Design review: a nanobody against the helix and strand face of a host attachment protein

The site examined here mixes greasy and charged chemistry at close quarters. An exposed strand offers backbone groups that can take part in hydrogen bonds, the neighbouring helices add aliphatic side chains, and arginines stand among them. A binder has to bury hydrophobic surface while coping with those positive charges. The target is the host attachment protein from Chloroflexota, possibly one domain of it, and the binder is a nanobody of 120 residues. Structures and binding changes alike were computed by a prediction model, not measured in the lab.

Target sequence: MTRNVGLWIDHKNAYLVWLGENRIQVIPSNLTPRVRTGATRIGGLYNQGLDSELGHNDRYQHQLREYYENVIQAIREAERIFVMGPGEAKHEFEKALQKHKDLRGRLLKLEPADKMTQRQLVARVRQFFTQELAA
Starting binder sequence: QVQLQESGGGSVQAGGSLRLSCVASGSSSNFIFMDWYRQAPGKQRELVAGISNDGVAEYGDFVKGRFTISRDNAKNTVYLQMDSLKPEDTAVYYCAAFYIISVLSVEYYWGHGTQVTVSS

Predicted structure:
Amino acid sequence: MTRNVGLWIDHKNAYLVWLGENRIQVIPSNLTPRVRTGATRIGGLYNQGLDSELGHNDRYQHQLREYYENVIQAIREAERIFVMGPGEAKHEFEKALQKHKDLRGRLLKLEPADKMTQRQLVARVRQFFTQELAA
Amino acid sequence: QVQLQESGGGSVQAGGSLRLSCVASGSSSNFIFMDWYRQAPGKQRELVAGISNDGVAEYGDFVKGRFTISRDNAKNTVYLQMDSLKPEDTAVYYCAAFYIISVLSVEYYWGHGTQVTVSS
């Protein structure tokens, strides 16, 4: 049985549609919001150090790489992968996926797609894989 | 072999509340969507609310925040909490479940319905 997955991804969530398993799987990014490095008095004491923009940016990039790796591990069993998304996350995900040589040939299409309902997402994923069978 | 059984319907005064339940039984238990529809006499069946197996809900426009759908995947049960009921909510309410057999074939299972009557 060929395992097909459709994926819609942005920087907040990845939605995985597993048609053969009747399953939607949601993987949140859990990205830490950026922390402002501005001063607050005390009541207004300045708060620095742990809130440095450089340290926060390093944490953000680490969390983002972990997010993509988590998605890759979740789809590792898929033989055919369809990826959608509205912005840069789908491209960043593709780059992360390409580092996994065993998975490189499985990505069938990367497509721009604005946010949609889960019913619309399932319909689009079914449409895509139906067209692949006919091709 | 899949059977959907609704419960919780009945009569209530306008402004009242009811909670519907629907249990799915049979050999298949992993439905990607579970939904509530309603049909008043002489009208078309319309979606009231639906919920995916990851917990994302959708509502018909007429609901306007009065109803809440929820789902217990372990029990294959969907619930509809109906608050601030109006006489126009009077209808037979049907549970439905959506199952994907393959990319080309899908199945929609229906319950027998439960009557909800809202008196003014």

Both chains are numbered sequentially, so the nanobody positions do not follow an antibody numbering scheme. In the starting model, CDR1 supplied binder F33, which packed against target I24, Q118, R119 and V122, and binder D35, which formed a salt bridge with target R119. In CDR2, the side chain of binder N53 hydrogen-bonded to the backbone of target N22 and I24. CDR3 reached target N22 through Y99 and I100, and target R126 and T130 through V103, L104 and V106. Each step below made two mutations in the running best.

The first step combined I101→D and V106→E, both in CDR3. I101 had no steady contact with the target, while V106 packed on target R126. It seems that the double variant binds the target more strongly than the starting design, by prediction, and it became the running best. D101 still touched nothing steadily, but E106 kept the packing on R126 and added a salt bridge to it. Pairing a negative charge with that arginine is the likely benefit, though the mutations were not separated. Nearby, the backbone of L104 gained a hydrogen bond to R126, while N30 lost its bond to the backbone of target E21.

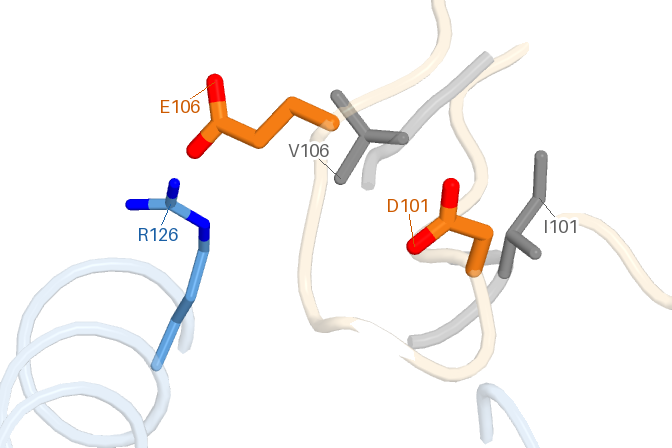
V106→E and I101→D near target R126, with the old side chains in gray, the new ones in orange and the target in blue. Dashes in these pictures mark polar contacts in a single prediction; some don't hold up in repeat predictions, and the text doesn't count them.

The next step paired S52→R in CDR2 with F98→Y in CDR3. S52 hydrogen-bonded to target Q118, and F98 made only slight contact with target V122. Introduced into this binder, the pair was predicted to be a large setback for binding, and the running best stayed. The model could not place the complex reliably, so no new contacts can be read. A long, positively charged side chain in place of a small serine may have been hard to accommodate.

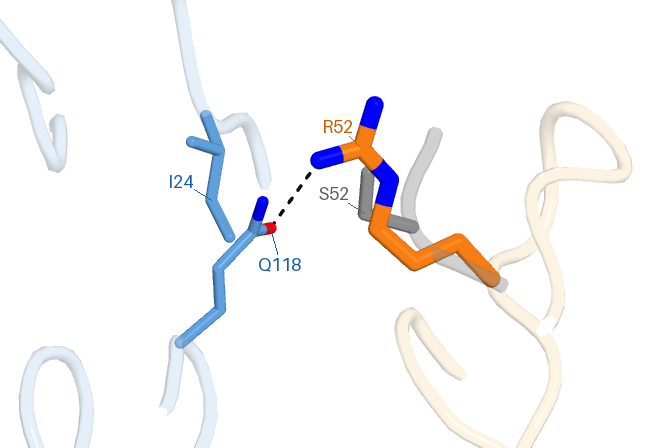
S52→R beside target I24 and Q118.

F33→M in CDR1 and N53→E in CDR2 came next. F33 packed on target I24, Q118, R119 and V122, and N53's side chain held the backbone of target N22 and I24. It was the double variant whose binding was assessed, and that binding was predicted to be far weaker than that of the running best, which was kept. The modelled interface did not settle. Methionine gives up the aromatic ring and glutamate brings a charge to a spot served by a neutral amide; either could be at fault.

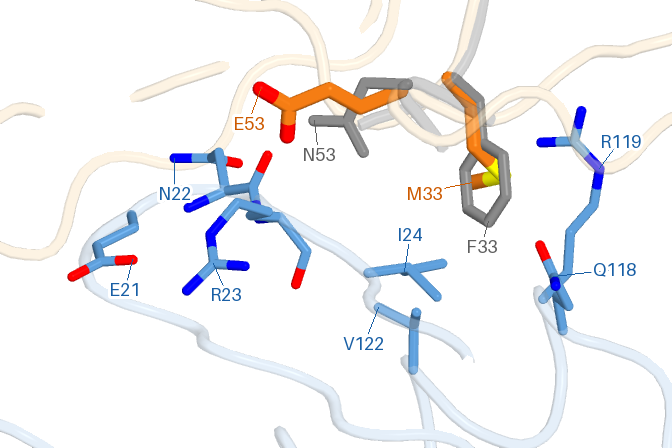
F33→M and N53→E, laid onto the earlier design's pose, around target I24, R119, V122 and the N22 strand.

F33 was then changed again, as F33→P, together with D35→Q, also in CDR1. F33 had the same four packing partners, and D35 formed the salt bridge with target R119. Probably, these mutations leave the binder holding the target much less tightly, according to the prediction, so the running best was unchanged. The model gave no dependable arrangement to inspect. Proline removes the ring and glutamine removes the charge that paired with R119, and the test cannot divide the loss between them.

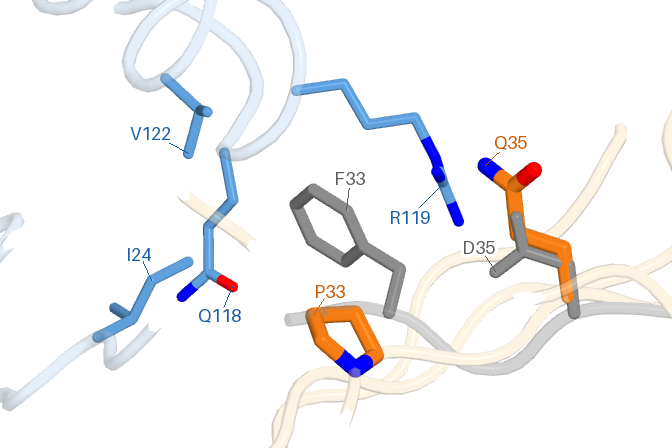
F33→P and D35→Q, laid onto the earlier design's pose, near target I24, Q118, R119 and V122.

Attention moved to CDR3 with Y99→D and I100→V. Y99 packed on target N22; I100 packed on target R126 and hydrogen-bonded to N22 through its backbone. The variant was predicted to show far weaker binding than the running best, which remained in place. D99 made only slight contact with N22, whereas V100 kept the backbone bond and packed on N22 and V122. Elsewhere, S52 lost its bond to Q118 and L104 lost both its packing on L19 and its backbone bond to R126. Losing the aromatic surface of Y99 may have contributed.

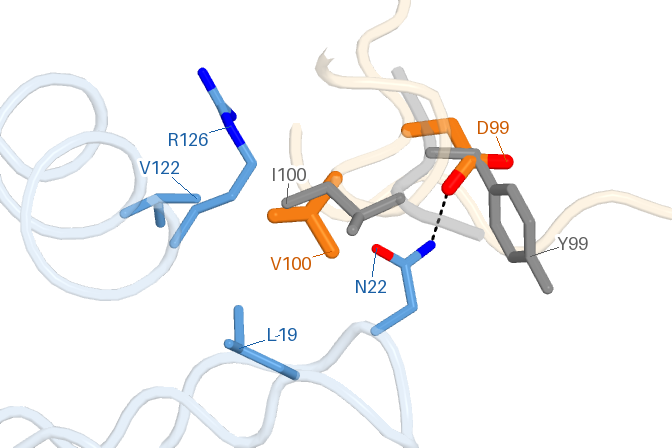
I100→V and Y99→D among target L19, N22, V122 and R126.

N30→E in CDR1 was tried with E106→D in CDR3. At this stage N30 only grazed target E21 and N22, while E106 packed on target R126 and formed a salt bridge with it. If this pair is applied, binding is predicted to go down sharply; the design was not carried forward. Its interface could not be modelled with confidence. E30 would put a negative charge near the target's own E21, and D106 is shorter than the glutamate it replaced, so both changes are suspect.

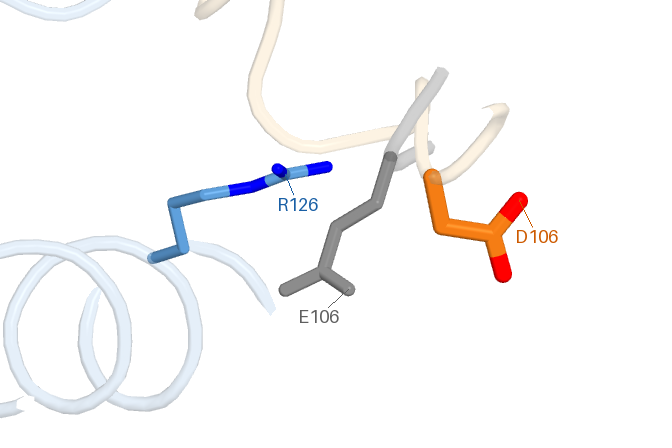
E106→D facing target R126.

The following step joined L104→M and E106→Y, both in CDR3. L104 packed on target L19, F129, T130 and L133 and hydrogen-bonded to R126 through its backbone, while E106 had its packing and salt bridge with R126. It seems that this variant binds much less strongly than the running best, again only as a prediction, and the running best stood. No trustworthy set of new contacts emerged. Tyrosine lacks the negative charge that E106 offered to R126, which is a plausible part of the loss.

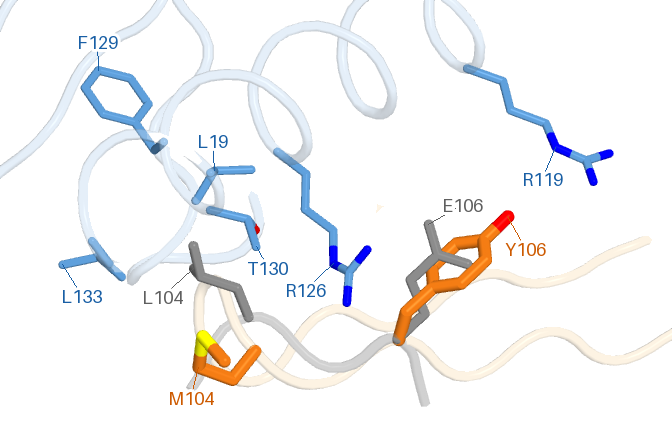
L104→M and E106→Y near target L19, R119, R126, F129, T130 and L133.

E58→N in CDR2 was combined with L104→G in CDR3. E58 formed a salt bridge with target R119, and L104 had the broad packing and backbone bond just described. Introduced into this binder, the two mutations were predicted to be an improvement for binding, and the variant became the new running best. On paper it had fewer contacts: N58 only brushed R119, G104 kept just the backbone bond to R126, and E106 lost its salt bridge while still packing there. I100 gained packing on L19. The contacts do not explain the gain.

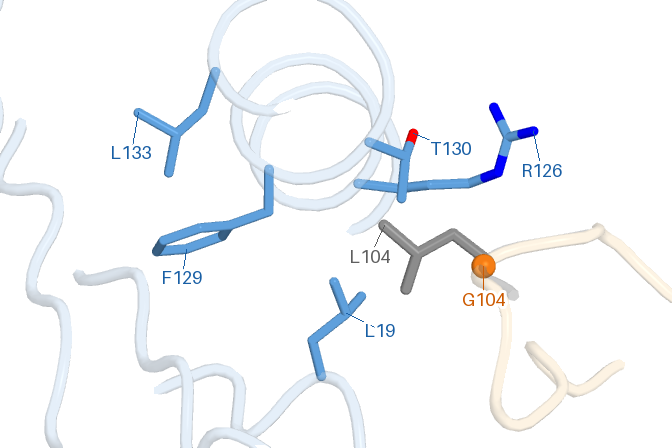
L104→G near target L19, R126, F129, T130 and L133.

The glutamate was then restored by N58→E, alongside Y99→H in CDR3. N58 barely met target R119, and Y99 packed on target N22. The binding of this double variant was predicted to be on par with that of the running best, which was retained. E58 recovered the salt bridge with R119, but H99 had only a light touch on N22. A regained charge pair may have offset the weaker contact at 99, though the combined test cannot show that.

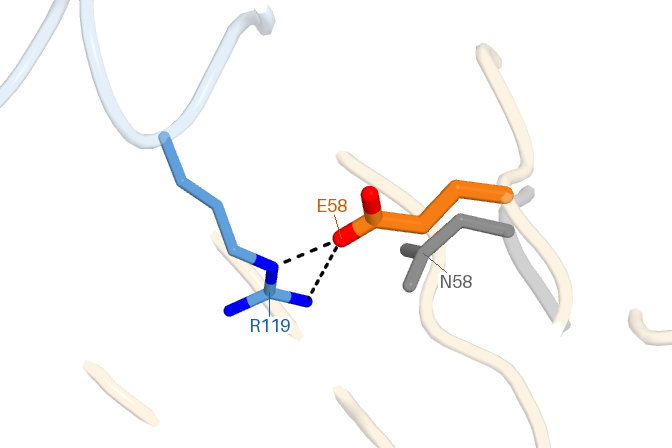
N58→E beside target R119.

Back in CDR1, I32→L and F33→Y were introduced together. I32 packed on target N22, I24 and V122, and F33 on I24, Q118, R119 and V122. Probably, the pair leaves the binder holding the target far less tightly, as modelled, and the running best did not change. The complex had no firm predicted pose. Both substitutions are conservative in size, but tyrosine adds a polar hydroxyl to a ring in a partly hydrophobic setting, which may be unwelcome.

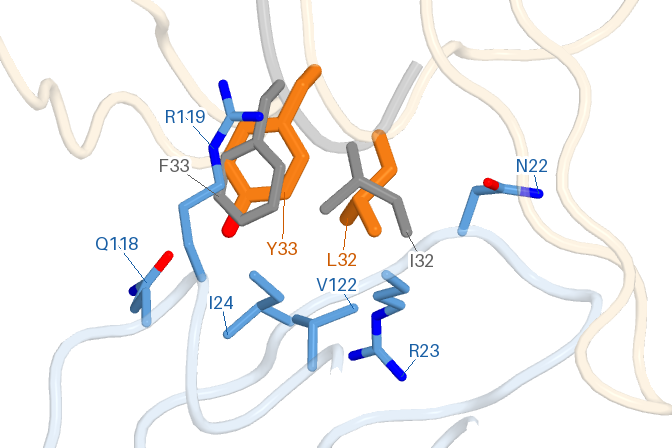
I32→L and F33→Y near target N22, I24, Q118, R119 and V122.

G104→L, a return to the starting residue, was paired with E106→P. G104 hydrogen-bonded to target R126 through its backbone, and E106 packed on that same arginine. The variant was predicted to show much weaker binding than the running best, so neither mutation was kept. The new interface was too uncertain to read. Proline discards the negative charge near R126 and stiffens the loop, a likely source of trouble, though leucine's share is unknown.

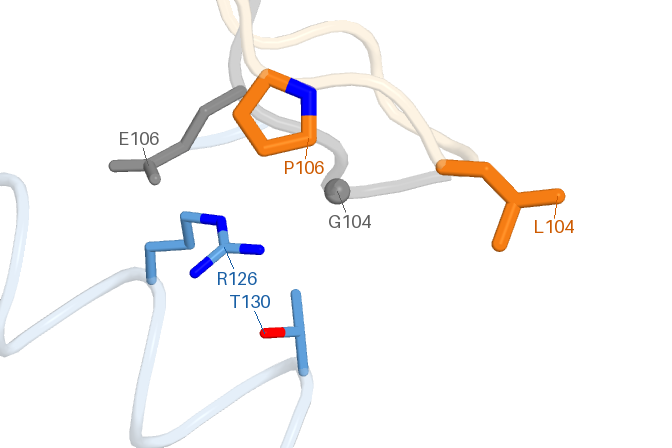
G104→L and E106→P, laid onto the earlier design's pose, near target R126 and T130.

The step after that changed CDR2 twice, with D54→T and N58→G. D54 packed on target I24 and hydrogen-bonded to Q118; N58 just touched target R119. If these mutations are applied, binding is predicted to go down, a plain loss but not a collapse, and the running best was kept. T54 preserved both of D54's contacts, while G58 had no steady contact. E106 regained its salt bridge with R126, yet N53 lost its hydrogen bond to the backbone of N22. That lost bond may have mattered.

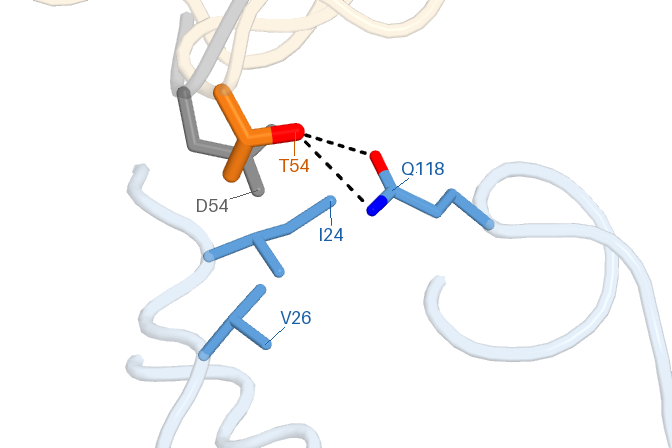
D54→T near target I24, V26 and Q118.

V56→L in CDR2 and I100→F in CDR3 both added bulk. V56 packed on target Q118, and I100 packed on target L19 and R126 while its backbone bonded to N22. It seems that the enlarged variant binds far less strongly than the running best, on the model's estimate, and it was set aside. Yet L56 touched Y15, V26 and Q118 and gained a backbone hydrogen bond to Q118, and F100 added N22 and V122 to its packing. More contact did not mean a better prediction; the larger side chains may simply fit poorly.

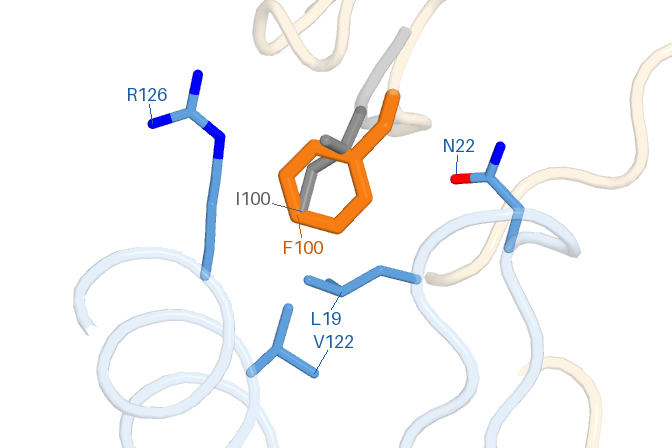
I100→F among target L19, N22, V122 and R126.

D54→G was next combined with N58→E, both in CDR2. D54 still packed on target I24 and bonded to Q118, and N58 still made little of target R119. Introduced into this binder, the pair was predicted to be an improvement for binding, and it became the running best. G54 only skimmed I24 and V26, while E58 formed the salt bridge with R119. I100 lost its packing on L19. The charge pair probably helped, but restoring E58 alongside H99 had brought no predicted gain, so G54 may also have contributed.

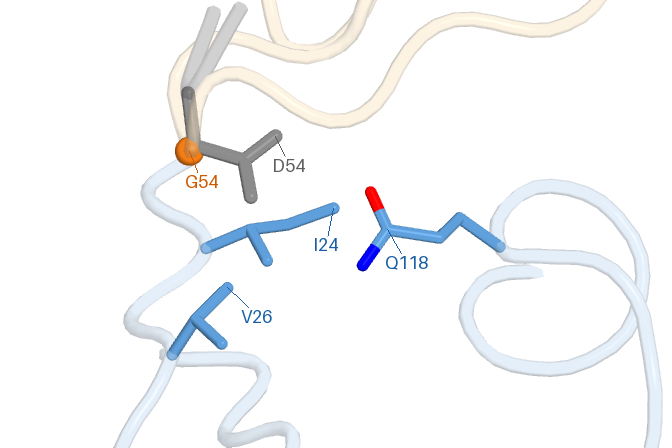
D54→G near target I24, V26 and Q118.

N30→H in CDR1 was tested with I100→V in CDR3. N30's side chain now hydrogen-bonded to the backbone of target E21, and I100 packed on target R126 with a backbone bond to N22. The binding of this variant was predicted to be far weaker than that of the running best, which was retained. H30 merely grazed E21 and N22, whereas V100 kept both of I100's contacts, and E106 even regained its salt bridge with R126. The clearest visible loss was N30's bond, although valine's smaller size may also have counted.

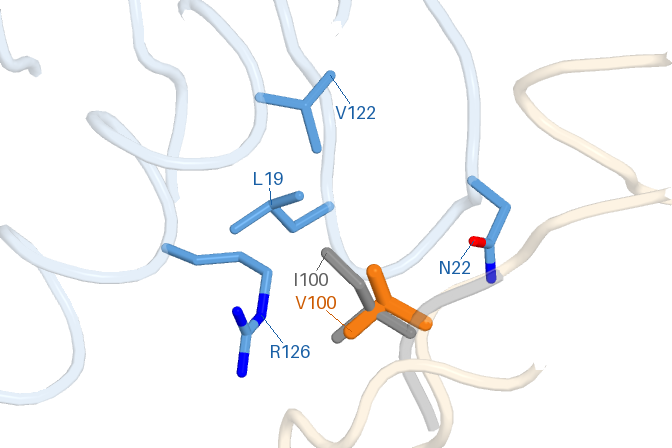
I100→V among target L19, N22, V122 and R126.

F33→Y returned in a new pairing, with D35→F. F33 packed on target I24, Q118, R119 and V122, and D35 held target R119 by a salt bridge. Probably, this variant binds the target much less tightly, the prediction suggests, and the running best stood. No reliable pose was available for comparison. Phenylalanine at 35 cannot replace the negative charge facing R119, which may account for much of the loss, though Y33 could share in it.

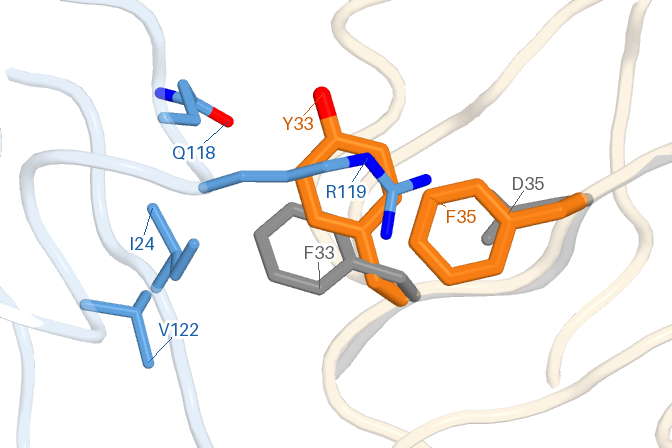
F33→Y and D35→F, laid onto the earlier design's pose, near target I24, Q118, R119 and V122.

Another step placed two positive charges, I32→R in CDR1 and G50→K in CDR2. I32 packed on target N22, I24 and V122, and G50 lightly touched target R119. The variant was predicted to show far weaker binding than the running best, so it was not adopted. The modelled complex gave no confident contacts. Arginine replaces a hydrophobic side chain that was packed against the target, and lysine brings a like charge towards R119; either could plausibly explain the loss.

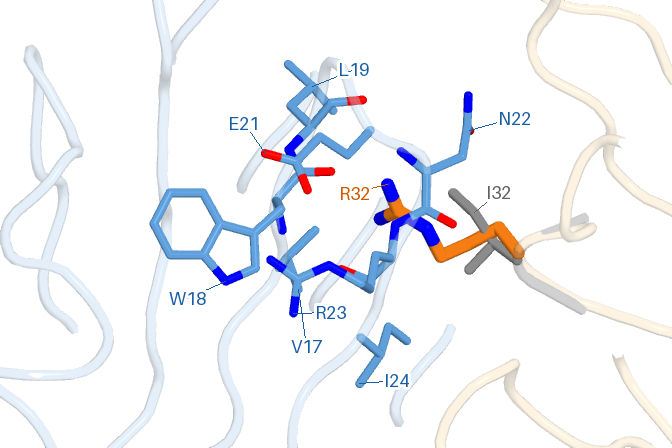
I32→R, laid onto the earlier design's pose, near target L19, N22, R23 and I24.

The best design overall was therefore the one reached with D54→G and N58→E. It differs from the start by D54→G, I101→D, L104→G and V106→E, with E58 back to its original identity, and its predicted binding is far stronger than the start's.

Final binder sequence: QVQLQESGGGSVQAGGSLRLSCVASGSSSNFIFMDWYRQAPGKQRELVAGISNGGVAEYGDFVKGRFTISRDNAKNTVYLQMDSLKPEDTAVYYCAAFYIDSVGSEEYYWGHGTQVTVSS

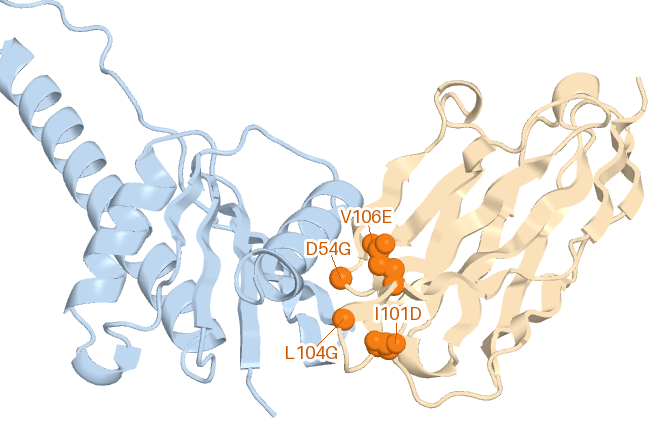
The whole final complex, with the target in pale blue, the binder in pale orange and the side chains that differ from the start as orange spheres.

Taken together, the predictions favor a binder that keeps F33 as an aromatic, hydrophobic anchor against target I24 and V122, with I32 beside it. Every replacement tried at either position came with a large predicted loss, although always in company; even tyrosine, which keeps the ring, fared badly at 33. The predictions also favor negative charges for the arginines: D35 and E58 for R119, and E106 for R126. The case at 58 is softer, since asparagine appeared in one improved design. At 106, aspartate, tyrosine and proline all sat in variants with large losses, so length may matter as well as charge.

Along the target strand, the predictions favor keeping N30 and N53, small polar side chains that bond to its backbone, and I100, whose valine and phenylalanine variants all fared much worse. Position 99 tolerated histidine in a neutral pair but not aspartate in a poor one, so some ring there seems preferable. Glycine at 54 and 104 belongs to the best design, though neither was tested alone. The predictions argue against added positive charge near R119 and extra bulk at 56 and 100, and they give no support to judging a design by its number of contacts. Because mutations always came in pairs, single changes at 33, 54, 104 and 106 would be the most informative next comparisons.